Interviewer: The target is a soluble epoxide hydrolase from Pseudomonadota: MGHDVGMWIGYAMASDFPQAVERLVLTEAVIPGLAPPPPIFVAPEENIFLWHFMFNQLVDLPETLTHGRESQYLNYIFNRWSHRRDRVAAEVYIAAYSTPGGLRAGFEYYRAIPETIRQNQLRAQTPLTMPVLTIGAEHATGNAPLATLQGNAHDLRGETVADCGHFITEESHEVFIALIVPFLSEGTRYAA

The starting minibinder is: MERRLLLLNDDRVIVVRVRDDDLEEKIREFAERNGLTVRPVDLDDDGDAKEIRDILSEYYRRR

The two are predicted to dock like this:
């Protein structure tokens, strides 16, 4: 089960089953196929958020190179993608993934990106009809989640969490909840 | 009747409206395959906002 690639699953579900999805909150995601792919020659500080797309999709090599070094691989990500690193319980995640084959499922999701792009380009022909709230972090994706869905959702809103890195629910869960509860509560009263 | 489910992980919240048991089963299978936690929410009056807040606070505090 790939944690990072799971970010794209909400869009797919909402597009494939629009009659079932009432509201959608997406955090810290750029959706493959909806936005132009990033360039390959970027500044080093941009590459911090991009290199794993190229590395994780390689056949066999990511598993080979991370075997016995899962903590080094994951700590780089947690250290570089966090703004409030002390709030991110990275050691819990690292312990969970440091078993034999623990990172394989994550790599397989990246290997699936070309098919994900193909599917999402078909989905984009029909914009989402339910309300969508995107949330980005100031020190990570910022406005990119909103931008990736511009033109692909009829009721689209975006928020950016200040002073926060990629792991919003760990770094600023109270702010995150305060942003999404009003949105999730809209129209909760049904007169039937 | 209609039921509302929250599908949660660290990256997303999806509110799903379920009208029958066949759809609910498919949604729960989807959630299991994709590492999403399922939490039912009542479609009651003014309690929905508080209930949603309580569910989210418990889930995100120290999962």

All structures and binding outcomes here are computed, not measured.

What does the binder variant R4L/S57K do?

Designer: R4, on the first strand, forms a salt bridge with target E22, while S57, on the second helix, grazes target I177. The variant scores far below the start and cannot be placed reliably. Losing the salt bridge may matter, but either replacement could be responsible.

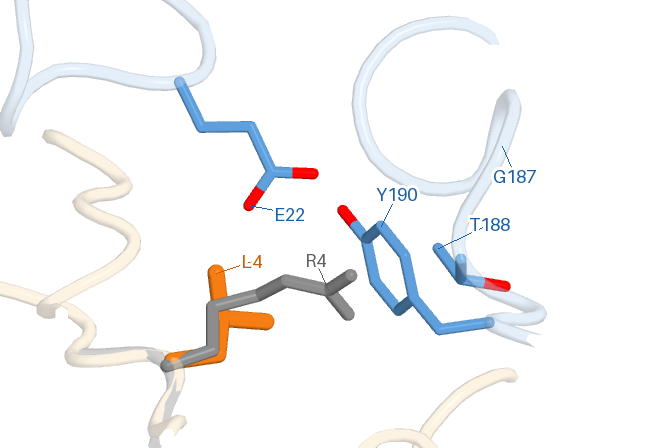
R4L laid onto the earlier pose, with the old side chain gray, the new one orange, and target E22, G187, T188 and Y190 blue. The close-ups each come from a single predicted structure, whose polar contacts are dashed; some don't hold up in repeat predictions, and the text doesn't count them.

Interviewer: What about A49G?

Designer: A49, on the second helix, lightly touches target V181 and S185. The variant scores level with the start. Glycine keeps both slight contacts, so the methyl group seems dispensable.

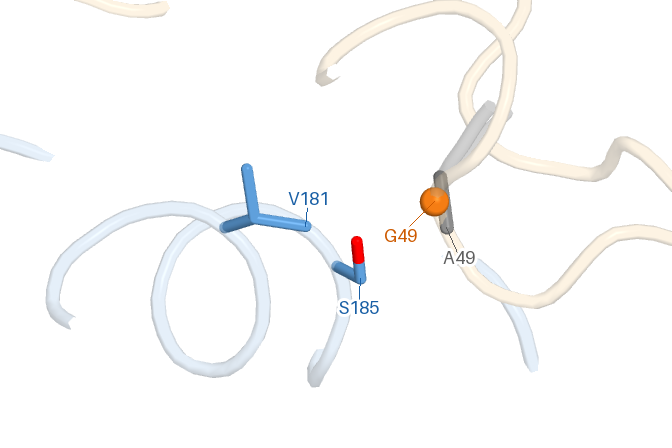
A49G beside target V181 and S185.

Interviewer: And V13I/R17W?

Designer: Both sit on the second strand. V13 makes a backbone hydrogen bond with target V25 and rests against V25 and L184, while R17 pairs with the backbone of target A20. The calculation strongly disfavors the variant. Both bonds survive, and isoleucine also reaches target F176 and I180, so the contacts don't explain the drop.

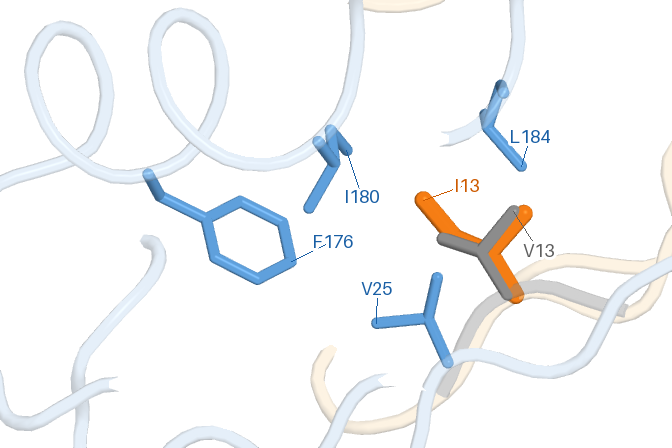
V13I with target V25, F176, I180 and L184.

Interviewer: How does N34V fare?

Designer: N34, on the first helix, lies against target I9. The result is essentially unchanged. Valine keeps that contact, suggesting it needs no amide, although binder R12 loses a hydrogen bond to target G6 and binder F30 leaves target M13.

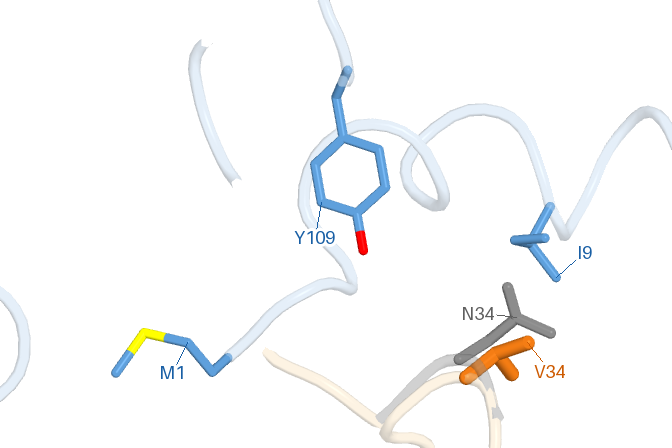
N34V with target M1, I9 and Y109.

Interviewer: What happens with L43F/R53E?

Designer: Loop residue L43 brushes target T188, and R53, on the second helix, leans on target V181. The pair scores about even with the start. Phenylalanine finds no lasting contact, while glutamate still meets V181. That contact probably uses the side chain's carbons, whatever its charge.

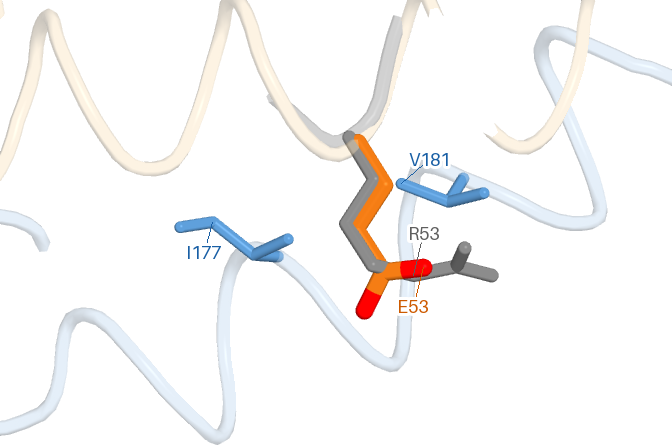
R53E near target I177 and V181.

Interviewer: And Y60N?

Designer: Y60, late in the second helix, nestles against target T169, F176 and I177. This replacement is heavily disfavored, and the binder's placement becomes uncertain. A small, polar asparagine probably cannot cover this largely hydrophobic patch as the aromatic ring does.

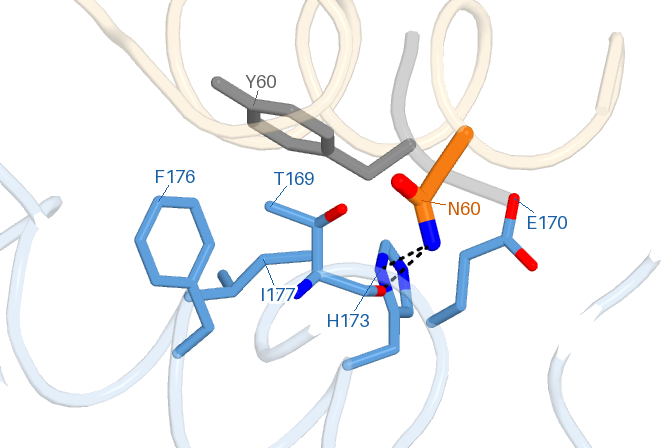
Y60N with target T169, E170, H173, F176 and I177.

Interviewer: What does reversing a charge with D46R do?

Designer: D46, in a loop, forms a salt bridge with target R189. The calculation is indifferent to the change. Arginine has no stable partner, so the bridge appears expendable, though a new contact between binder R63 and target E170 could offset its loss.

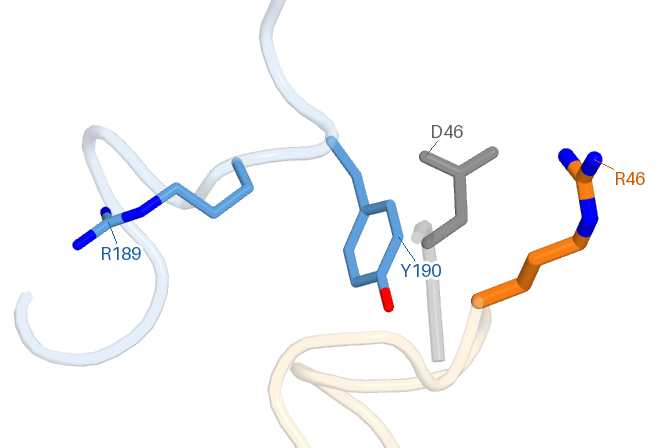
D46R near target R189 and Y190.

Interviewer: What about V13W?

Designer: V13 pairs with target V25 and fits its side chain against V25 and L184. The variant scores far below the start, with no dependable bound arrangement. Tryptophan is probably too bulky to fit while the strands stay paired.

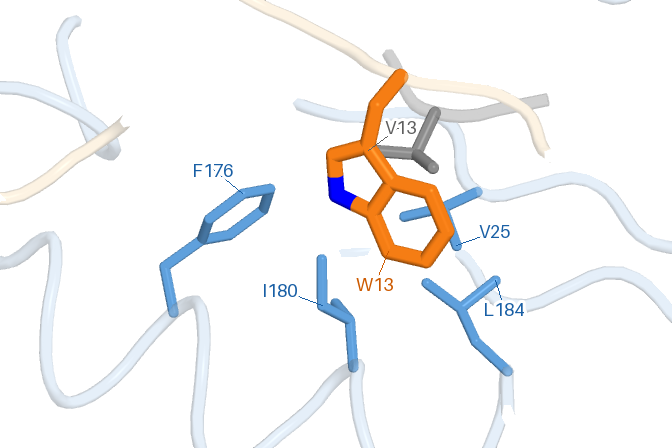
V13W laid onto the earlier pose, with target V25, F176, I180 and L184.

Interviewer: And R17I?

Designer: R17 hydrogen-bonds to target A20, backbone to backbone. The variant roughly ties with the start. Isoleucine keeps that bond and touches target E22, so arginine seems unnecessary here. That doesn't settle which replacement hurts in V13I/R17W, since tryptophan is much larger.

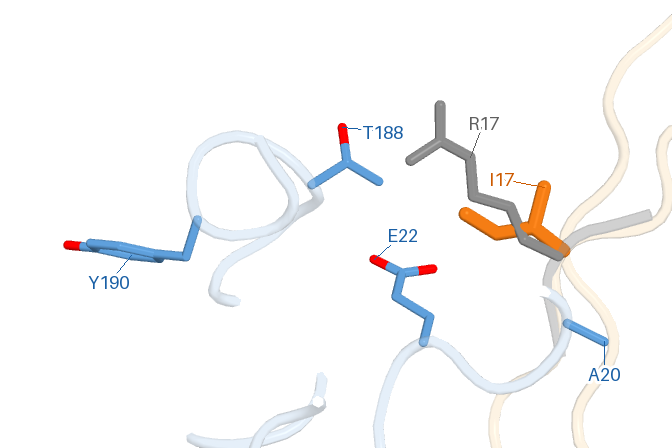
R17I with target A20, E22, T188 and Y190.

Interviewer: How about I14S/G35I?

Designer: I14, on the second strand, sits among target M13, V21 and L24, while loop residue G35 has no regular target contact. The pair is strongly disfavored, leaving the start as the running best. Serine retains only L24, and I35 finds no partner. The binder shifts, and its D10 and R12 lose hydrogen bonds to target Y93 and G6. Removing a hydrophobic anchor is the likely cause, but replacing glycine could also strain the loop.

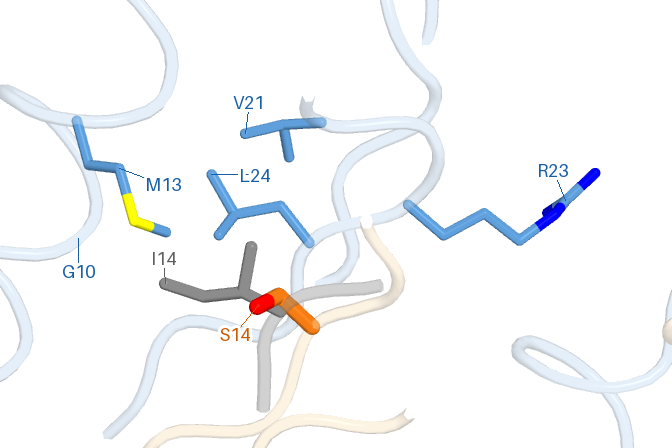
I14S with target G10, M13, V21, R23 and L24.

Interviewer: What comes of D11G/V15L?

Designer: D11, in the turn between the first two strands, hydrogen-bonds through its backbone to target T27. V15, on the second strand, pairs with and lies against target E22 and R23. The variant scores above the start and becomes the running best, so both replacements carry forward. The new residues keep the same partners, leaving the gain unexplained by contacts. Glycine may ease the turn, or leucine may cover the surface better, but neither is tested alone.

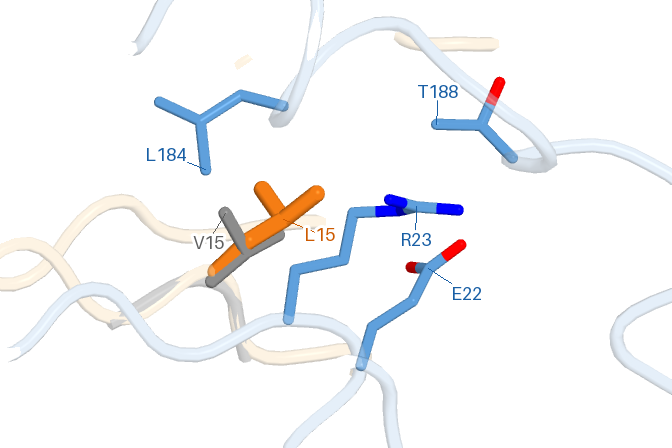
V15L with target E22, R23, L184 and T188.

Interviewer: On that background, what does R12A do?

Designer: R12 begins the second strand. In the running best, it hydrogen-bonds to the backbones of target H3, G6 and T27 and presses against H3, G6, M7 and L26. The replacement is favored by the calculation and joins the running best. Alanine only skims target G6, G10, V25 and L26. However, binder N9 now touches and hydrogen-bonds to target G6, and binder I27 reaches target F17, while a few contacts elsewhere lapse. Arginine may crowd this spot despite its hydrogen bonds, with alanine letting its neighbours settle closer.

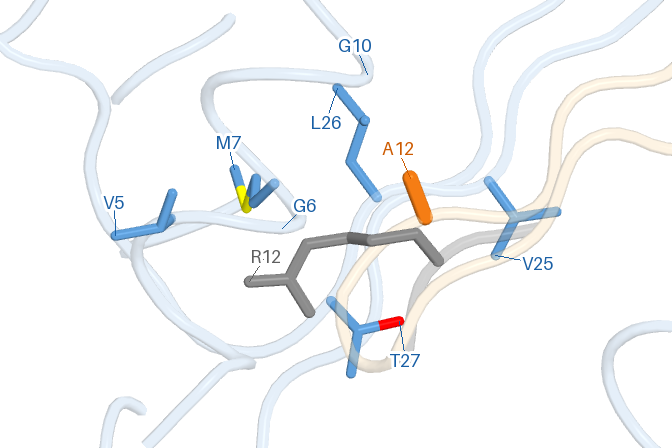
R12A with target V5, G6, M7, G10, V25, L26 and T27.

Interviewer: And S57E/E58D?

Designer: On the second helix, S57 grazes target H173 and I177, and E58 has no consistent partner. The variant scores level with the running best and is not kept. E57 and binder L56 now rest on target I177, while D58 stays free. The added contact apparently brings little net benefit.

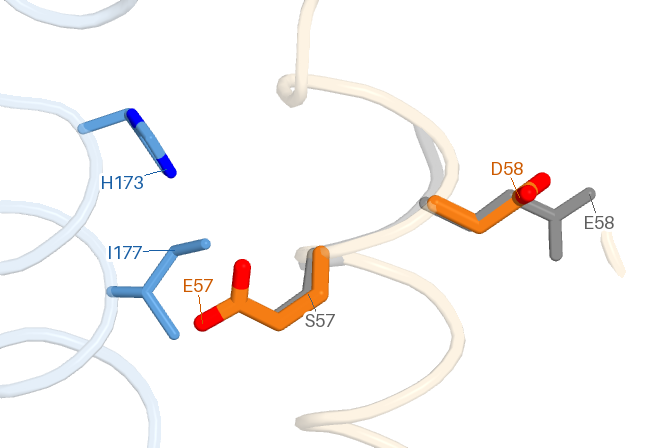
S57E/E58D with target H173 and I177.

Interviewer: What about V18L?

Designer: V18, on the second strand, just reaches target A20. The calculation shows no clear preference, so the running best stands. Leucine makes no persistent contact. Elsewhere, binder L23 meets target A20 and binder D48 hydrogen-bonds to target T188, while binder R17 loses a salt bridge with target E22. These changes may cancel.

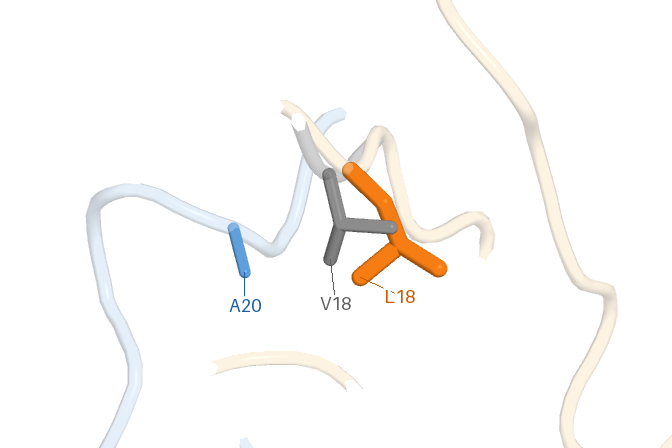
V18L near target A20.

Interviewer: And D48L?

Designer: Loop residue D48 brushes target S185. The variant scores about the same as the running best and is not carried forward. Leucine sits more fully against S185, but binder V13 loses contact with target L184. A hydrophobic side chain probably gains little against a polar serine.

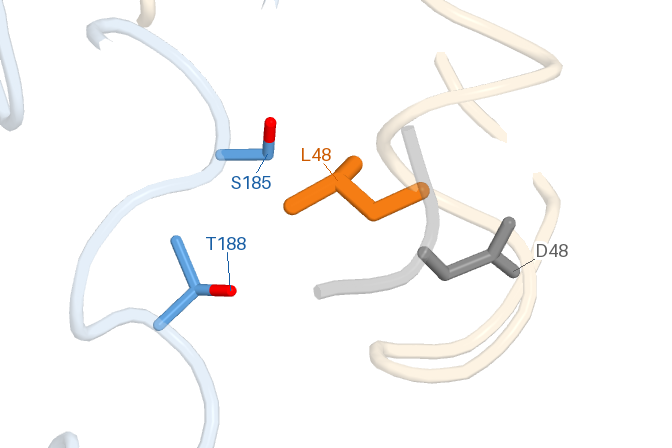
D48L with target S185 and T188.

Interviewer: Which design is best overall?

Designer: The one carrying D11G/R12A/V15L, which scores far above the start and has a confidently predicted interface. Its sequence is: MERRLLLLNDGAVILVRVRDDDLEEKIREFAERNGLTVRPVDLDDDGDAKEIRDILSEYYRRR

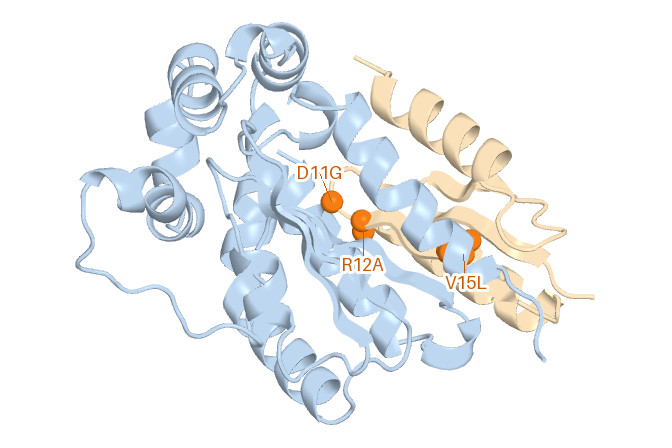
The final complex, with the target pale blue, the binder pale orange and the side chains that differ from the start as orange spheres.

Interviewer: What does this target want from a binder?

Designer: The predictions favor a strand paired with the target's own, with the backbones of binder positions 11, 13, 15 and 17 bonded to target T27, V25, R23, E22 and A20. Along it, they favor a small residue at 12, a compact valine at 13 and, as a pair, glycine at 11 with leucine at 15. Position 14 probably needs a hydrophobic side chain for target M13, V21 and L24.

The binder's helices cover the hydrophobic surfaces alongside. Its I27 and F30 meet target M13 and F17, its I52 and L56 meet target L184 and I180, and its aromatic Y60 covers target T169 and F176. The replacements tried at binder positions 18, 34, 43, 46, 48, 49, 53 and 58 make little difference.

The predictions disfavor great bulk at 13 and a small polar residue in place of Y60. They also disfavor R4L/S57K, V13I/R17W and I14S/G35I as pairs, so keeping binder R4 opposite target E22 is the cautious choice. Extra contacts alone do not ensure better predicted binding, and at position 12 the shorter side chain is preferred.